The target was large ribosomal subunit protein bL12: MSVLDLHELVKTLEKKFGVSAAAVAAAPAAGAGVGEAAEEKSLFTVELSSAGEQKIAIIKVVKEILGLGLKEAKDLVDAAPSVIKKDVKKEEAEELKKKIETAGGKVTLK

The starting binder was a 122-residue nanobody: QVQLQESGGGLVQAGGSLRLSCAASGSLSNDNTMGWYRQAPGKEREFVATISSDGDTKYADSVKGRFTISRDNAKNTVYLQMNSLKPEDTAVYYCAVKLLIPGRGGYAKAYWGQGTQVTVSS

Folding the sequences together gives this model.
């Protein structure tokens, strides 16, 4: 278990605790069972789902964003669908997605 | 460093079956995805199937129901059972493994095998 896993749990509790602290004094026990809601993740996995028709452009973008050599970037793009980065904060994940999709690829955030 | 060795390719008549194997050696992370890709003459390499270390599978639409990917984690080996083969399945089949590289956020590195020829005659 990493520091990031604990941070994610704390964020989930703070979101629900802000509501649940006021309501838990009077609310049913269902509100106290804080499960990890899939809707509000703090860390994401960035998957290149498809390189699209402009593979060379995607290779260049992946090379730049990951700091890879050309061969390493090509090998990864050729292996799509592939996870290109894991445990990425939402803001960075959306930025990576935007860069790749602007170049013609498809990205799934998990 | 990871090295991949494919085997099991060959010539088979349409409707027949082949089983491809790919053994990975070297330092594999526990969190990896192995898969198969193919390249027919004059065409781009295309995705066939992947399987994660947790057993999650994905298939290209063109092979669903005919091909089955599996893995033996103890041997770091991935298999592709190819049934009901068609001439359109003729290609060089490549094995790949994708590993997460530890570090800031972690990112993947892919390793490729040399390929094995599958030829399906009508």
């Amino acid at each position: 278990m990493s520091v990031l896993d604990l941070h994610e749990l704390v964020k989930t509790l703070e979101k629900k605790f802000g509501v649940s602290a006021a309501a838990v004094a009077a609310a049913p026990a269902a509100g106290a069972g804080v499960g990890e809601a899939a809707e509000e993740k703090s860390l994401f996995t960035v998957e290149l789902s498809s390189a699209g028709e402009q593979k060379i452009a995607i290779i260049k973008v992946v090379k730049e964003i990951l700091g890879l050599g050309l061969k390493e970037a090509k090998d990864l793009v050729d292996a799509a669908p592939s996870v290109i980065k894991k445990d990425v904060k939402k803001e960075e994940a959306e930025e990576l997605k935007k860069k790749i999709e602007t170049a013609g690829g498809k990205v799934t955030l998990k | 460093q990871v090295q991949l060795q494919e085997s099991g390719g060959g010539l088979v008549q349409a409707g027949g079956s082949l089983r491809l194997s790919c053994a990975a050696s070297g330092s594999l992370s526990n969190d990896n995805t192995m898969g198969w890709y193919r390249q027919a003459p004059g065409k781009e390499r295309e995705f066939v199937a992947t399987i994660s270390s947790d057993g999650d599978t994905k298939y290209a639409d063109s092979v669903k129901g005919r091909f089955t990917i599996s893995r033996d984690n103890a041997k770091n080996t991935v298999y592709l059972q190819m049934n009901s083969l068609k001439p359109e399945d003729t290609a060089v089949y490549y094995c790949a493994v994708k590993l997460l590289i530890p570090g800031r956020g972690g990112y993947a590195k892919a390793y490729w095998g040399q390929g094995t020829q599958v030829t399906v005659s009508s």

The site combined target helices carrying L66, E72, D75, L76 and A79, strands carrying E47 and S82 through K86, and loop residues L68 and P81. The nanobody met it with CDR3, one residue each from CDR1 and CDR2, and part of its framework. Numbering is sequential along each chain and follows no antibody scheme.

Nothing here was made or measured: every structure and binding effect is a prediction. Each step was compared with the parent sequence, the best design up to that point.

## Step 1: G106Y and K109R

Relative to the parent sequence, the CDR3 edits G106Y and K109R were predicted to strengthen the association. Y106 kept glycine's backbone hydrogen bond to target K86 and added packing against K86 and D87. Where lysine had only grazed target E72, R109 formed a salt bridge. Both edits were carried forward.

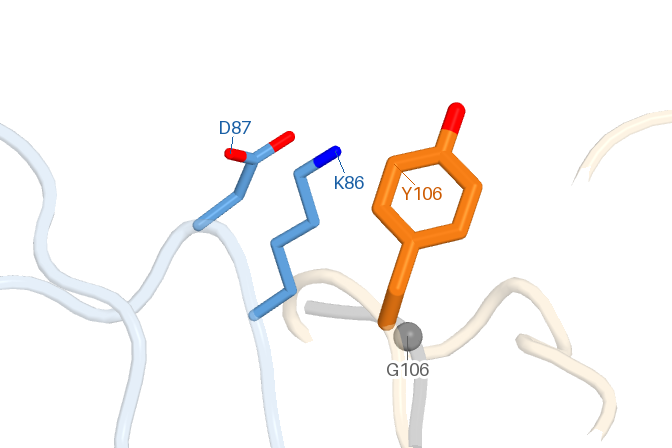
G106Y beside target K86 and D87, with the old side chain gray, the new one orange and target residues blue. Here and below, any dashes link polar atoms that lie close in one sampled model; the description keeps to bonds found in a majority of the models.

## Step 2: R104Y and A110W

With R104Y and A110W in CDR3, predicted binding went down sharply. No reliable pose emerged. R104 had been peripheral, but A110 had rested against target D75 and L76, where tryptophan may have been too bulky.

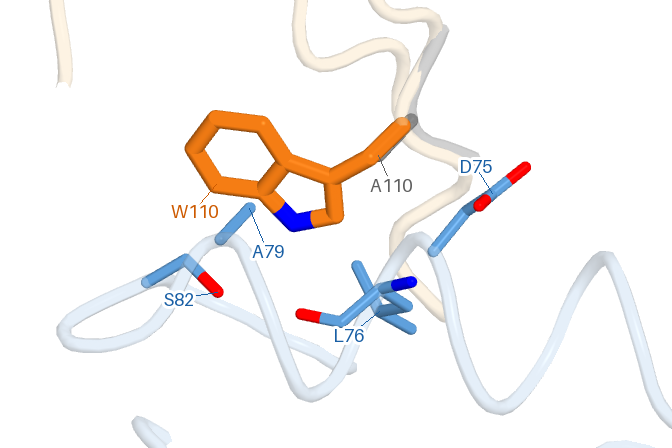
A110W laid onto the earlier design's pose, with target D75, L76, A79 and S82.

## Step 3: K98H and A108L

The CDR3 double mutant K98H/A108L showed greatly diminished binding in the model. It could not be placed with confidence. K98 had hydrogen-bonded to the backbone of target A79 and P81, while A108 had touched target L76 and I84. Either edit could have been responsible.

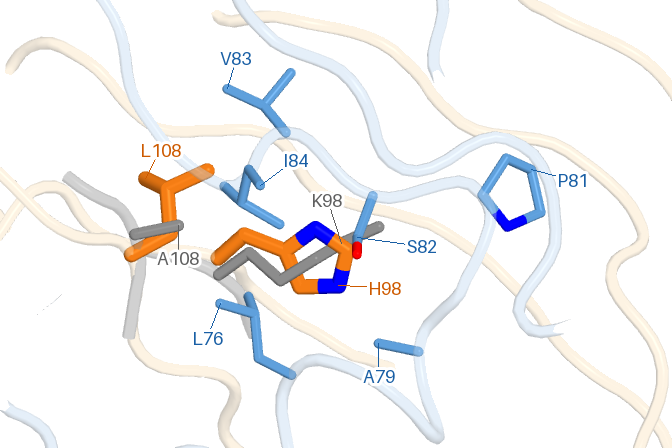
K98H and A108L with target L76, A79, P81 and I84.

## Step 4: K98L and A110V

For K98L with A110V, predicted binding was lower. Leucine could not make lysine's hydrogen bonds and touched only target S82. V110 gained contact with target A79, but framework W112 traded its packing and backbone hydrogen bond at target D75 for a different hydrogen bond to that residue, perhaps nudged by the larger valine.

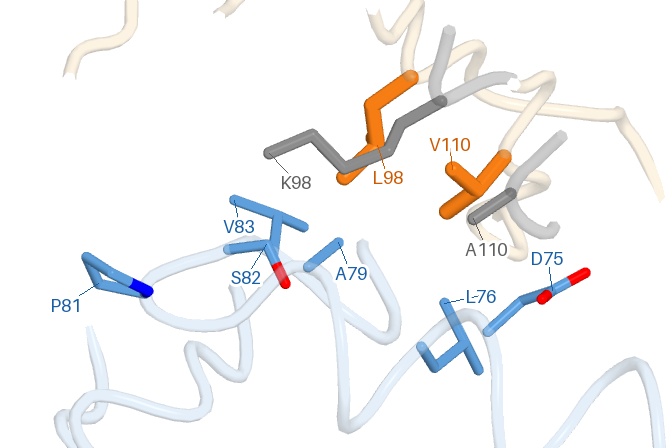
K98L and A110V with target D75, L76, A79, P81 and S82.

## Step 5: R104D and Y106E

Upon the edits R104D and Y106E, the complex was predicted to form less readily. D104 made no lasting contact. E106 lost tyrosine's packing and backbone hydrogen bond and put a negative charge near target D87, a likely source of repulsion.

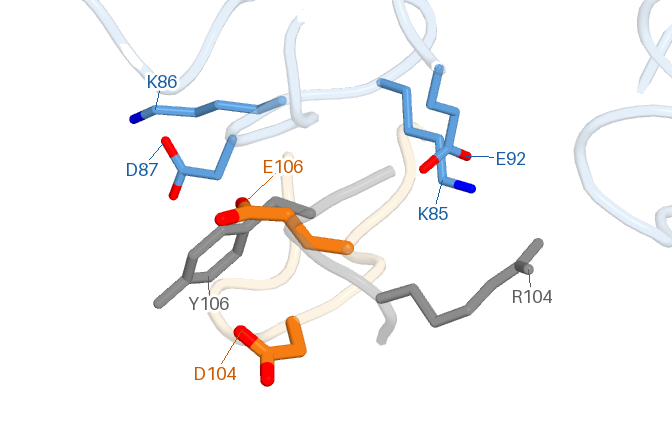
Y106E and R104D with target K85, K86, D87 and E92.

## Step 6: Y106G

Y106G was computed to be unfavorable for binding. The restored glycine only brushed target K86, without the hydrogen bond or the ring's packing on K86 and D87. In this parent sequence, tyrosine was evidently contributing.

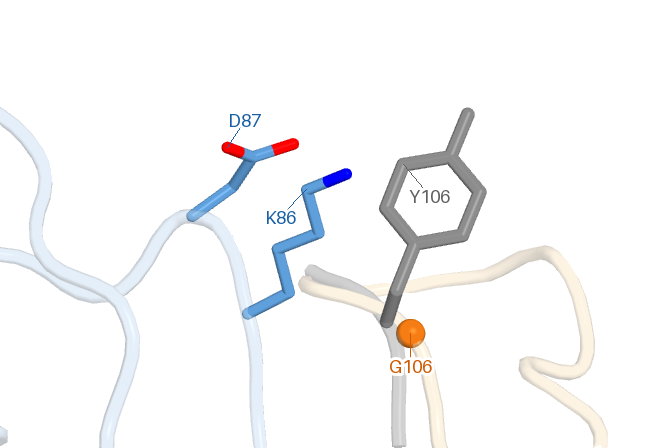
Y106G with target K86 and D87.

## Step 7: G105I

Compared with the parent sequence, G105I weakened the modelled association. Isoleucine packed against target K85, where glycine had contributed little, but two backbone hydrogen bonds vanished: binder Y106 to target K86, and binder A108 to target I84. The branched side chain may have pulled CDR3 away from the target strand.

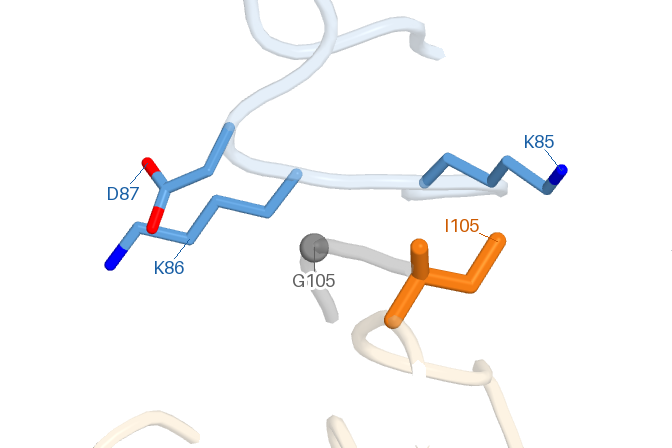
G105I with target K85, K86 and D87.

## Step 8: K58Y and A110I

When K58Y was paired with A110I, predicted binding fell steeply. The model found no convincing pose. Tyrosine could not replace the salt bridge from K58, in CDR2, to target E47, and isoleucine may have crowded target D75 and L76.

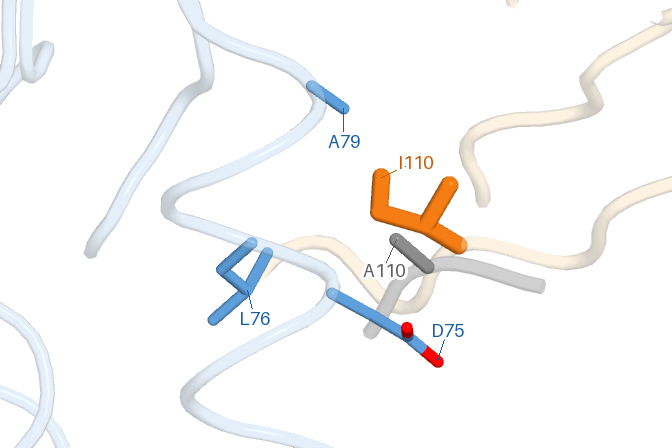
A110I with target D75, L76 and A79.

## Step 9: R109N

The R109N mutant had diminished predicted binding. Short, neutral asparagine hardly reached target E72, losing both arginine's packing and its salt bridge. This suggested that a long, positive side chain suited the position.

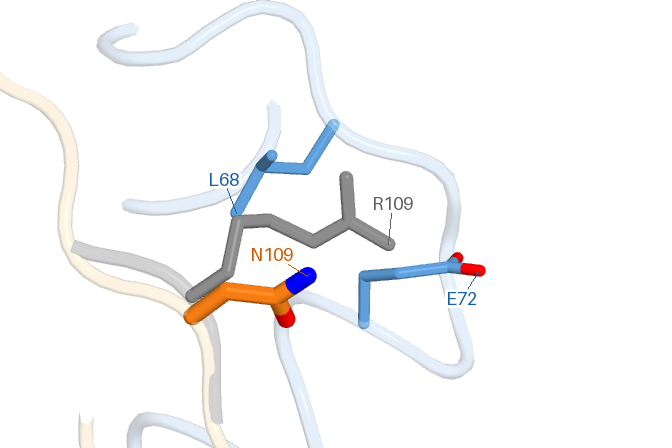
R109N with target L68 and E72.

## Step 10: R104E and R109D

For R104E with R109D, computed binding was far lower. No trustworthy complex was found. Both edits reversed a charge, and aspartate at 109 would have faced target E72, plausibly turning an attraction into repulsion.

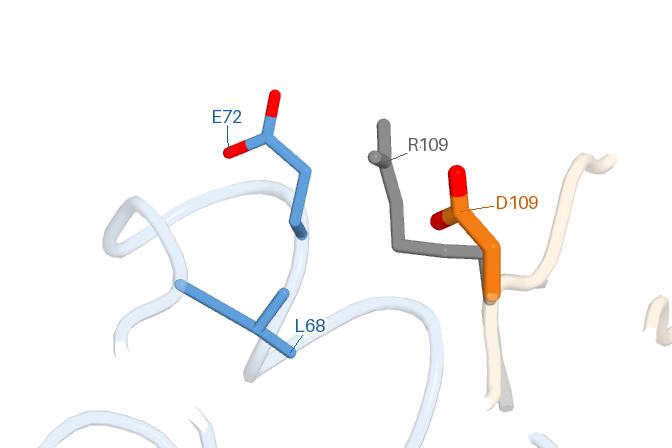
R109D laid onto the earlier design's pose, with target L68 and E72.

## Step 11: Y107V

With Y107V in CDR3, the complex was predicted to form much more readily. Tyrosine had only skimmed target L66, L68, I84 and K85, whereas valine settled against L66 and K85. A compact hydrophobic side chain apparently fitted this patch better than a large ring. The edit was kept.

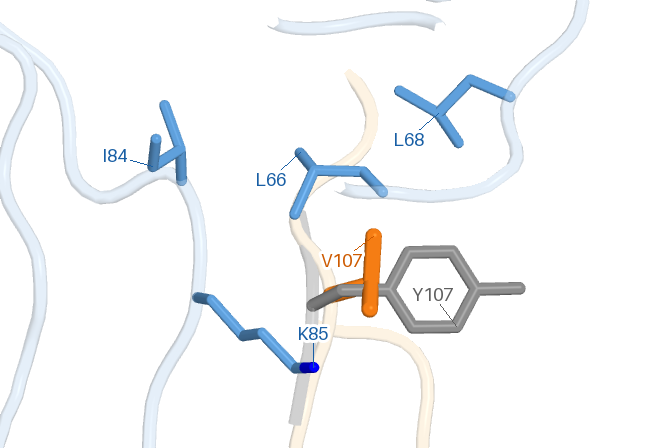
Y107V with target L66, L68, I84 and K85.

## Step 12: K58R

K58R was favorable for predicted binding. Arginine preserved the salt bridge to target E47 and added packing on target P81, probably through its broader, flat tip. Although its charge still lay near target K110, R58 joined the parent sequence.

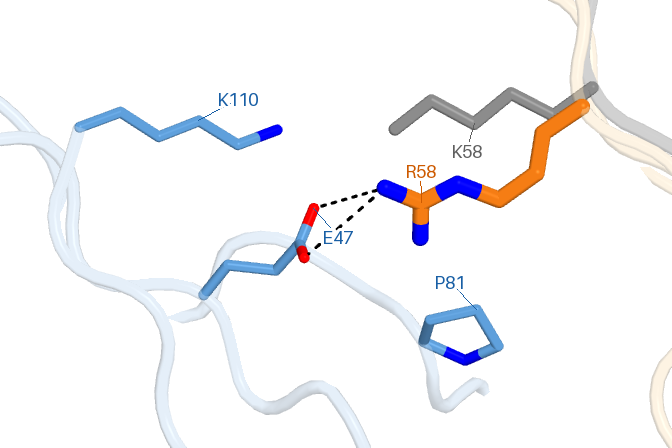
K58R with target E47, P81 and K110.

## Step 13: G105E and Y106H

Against the parent sequence, G105E and Y106H were predicted to weaken the association. Yet E105 gained a salt bridge to target K85, and H106 kept the backbone bond to target K86 while adding a hydrogen bond to D87. The contacts did not explain the loss.

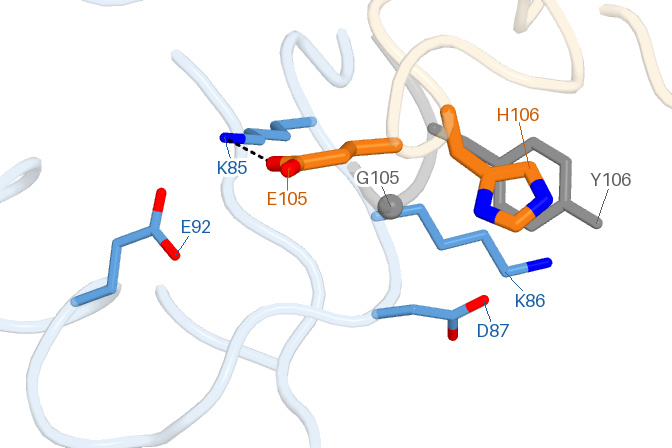
Y106H and G105E with target K85, K86, D87 and E92.

## Step 14: A108I

With A108I, modelled binding dropped a long way. Isoleucine retained alanine's packing on target L76 and I84 and its backbone bond to I84, and also reached V83. Nothing in these contacts accounted for the drop.

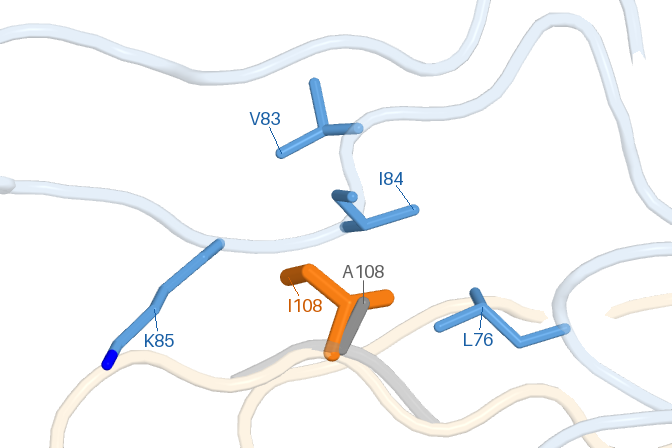
A108I with target L76, V83, I84 and K85.

## Step 15: R104G, Y106G and A108I

The triple mutant R104G/Y106G/A108I showed enhanced binding in the model. G104 had no steady target contact, and G106 gave up packing on target D87 but held the backbone bond to K86. I108 again covered target L76, V83 and I84, and binder V107 now reached target L68.

Y106G and A108I had each lowered predicted binding alone, so context mattered. Perhaps the two glycines let CDR3 relax around the isoleucine, though no single edit could be credited. All three were carried forward.

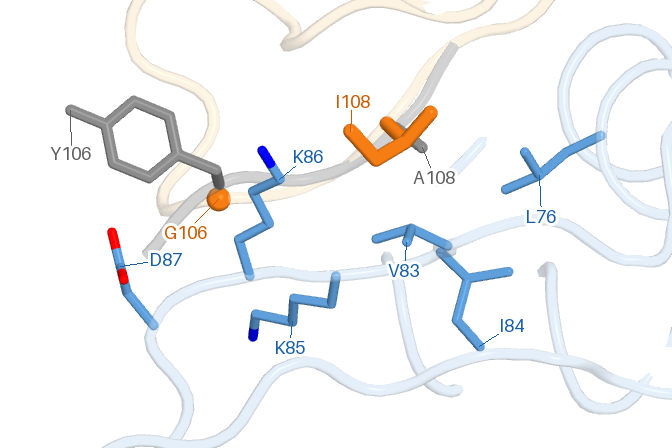
A108I and Y106G with target L76, V83, I84, K86 and D87.

## Step 16: R58E

For R58E, predicted binding was much lower. Glutamate lost the salt bridge to target E47, which probably repelled it, and the packing on P81. The pose shifted, also separating binder R109 from target E72 and binder A110 from target D75.

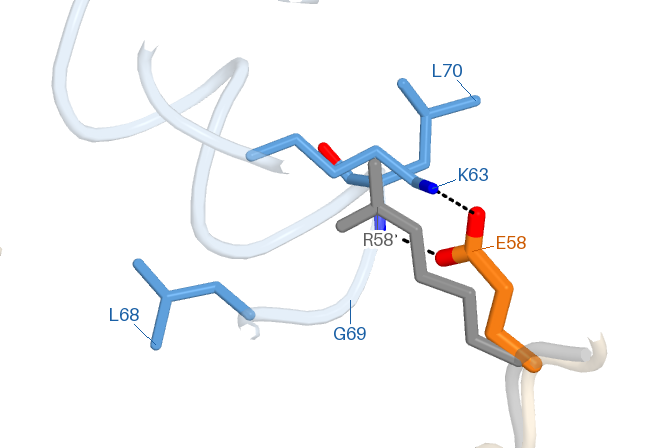
R58E, with the old binder laid onto the new pose, beside target K63, L68, G69 and L70.

## Step 17: G106D

Upon G106D, the complex was expected to form far less readily. The backbone bond to target K86 disappeared, as did binder V107's packing on target K85. As with glutamate in step 5, an acid here may have been pushed away by target D87.

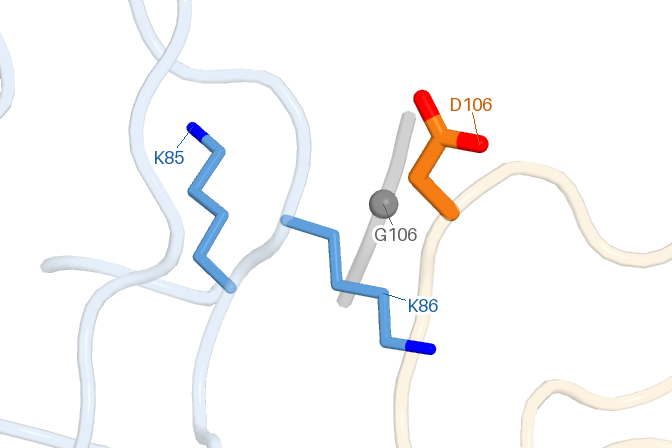
G106D with target K85 and K86.

## Step 18: K98M, L100M and G105A

Together, K98M, L100M and G105A were roughly neutral for predicted binding. M98 stayed against target A79 without lysine's hydrogen bonds, M100 packed on target K86 as leucine had, and A105 remained marginal. Binder R109 also lost its salt bridge to target E72. The contacts left it unclear why these losses cost so little, and the parent sequence stood.

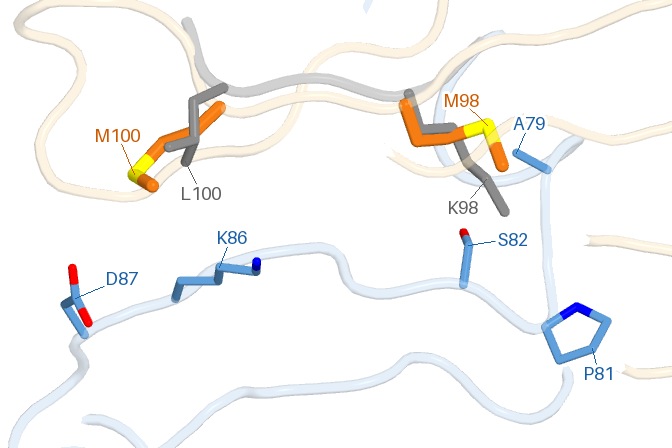
K98M and L100M with target A79, P81, S82, K86 and D87.

## What this target wants

The best design came from step 15 and carried K58R, R104G, Y107V, A108I and K109R, with position 106 back at glycine. Its modelled interface was confident, and its predicted binding was far better than at the start.

Its sequence was: QVQLQESGGGLVQAGGSLRLSCAASGSLSNDNTMGWYRQAPGKEREFVATISSDGDTRYADSVKGRFTISRDNAKNTVYLQMNSLKPEDTAVYYCAVKLLIPGGGGVIRAYWGQGTQVTVSS

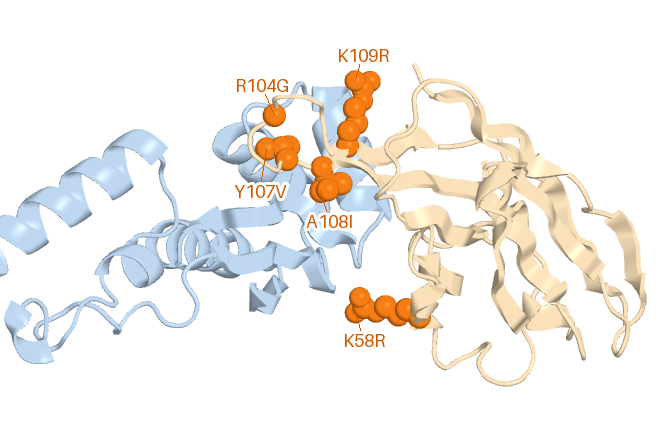
The whole final complex, with the target pale blue, the binder pale orange and side chains that differ from the start as orange spheres.

The predictions favored a CDR3 whose backbone, at 106 and 108, paired with target K86 and I84. Beside those bonds, they favored compact valine at 107 against target L66, L68 and K85. Isoleucine at 108 suited target L76, V83 and I84, but only when it came with glycines at 104 and 106. Arginine was preferred at 58 and 109, facing target E47 and E72.

Binder D31 paired with target K86, while framework Y37, F47 and W112 covered target A79, P81 and D75; none of these four was varied. Binder K98 bonded to the target backbone, though methionine was tolerated there in one combination.

The predictions argued against acids at binder positions 58, 106 and 109, and against isoleucine at 105. Every variant that enlarged binder A110 also fared worse, although each carried a second edit, so alanine remained the safer choice there.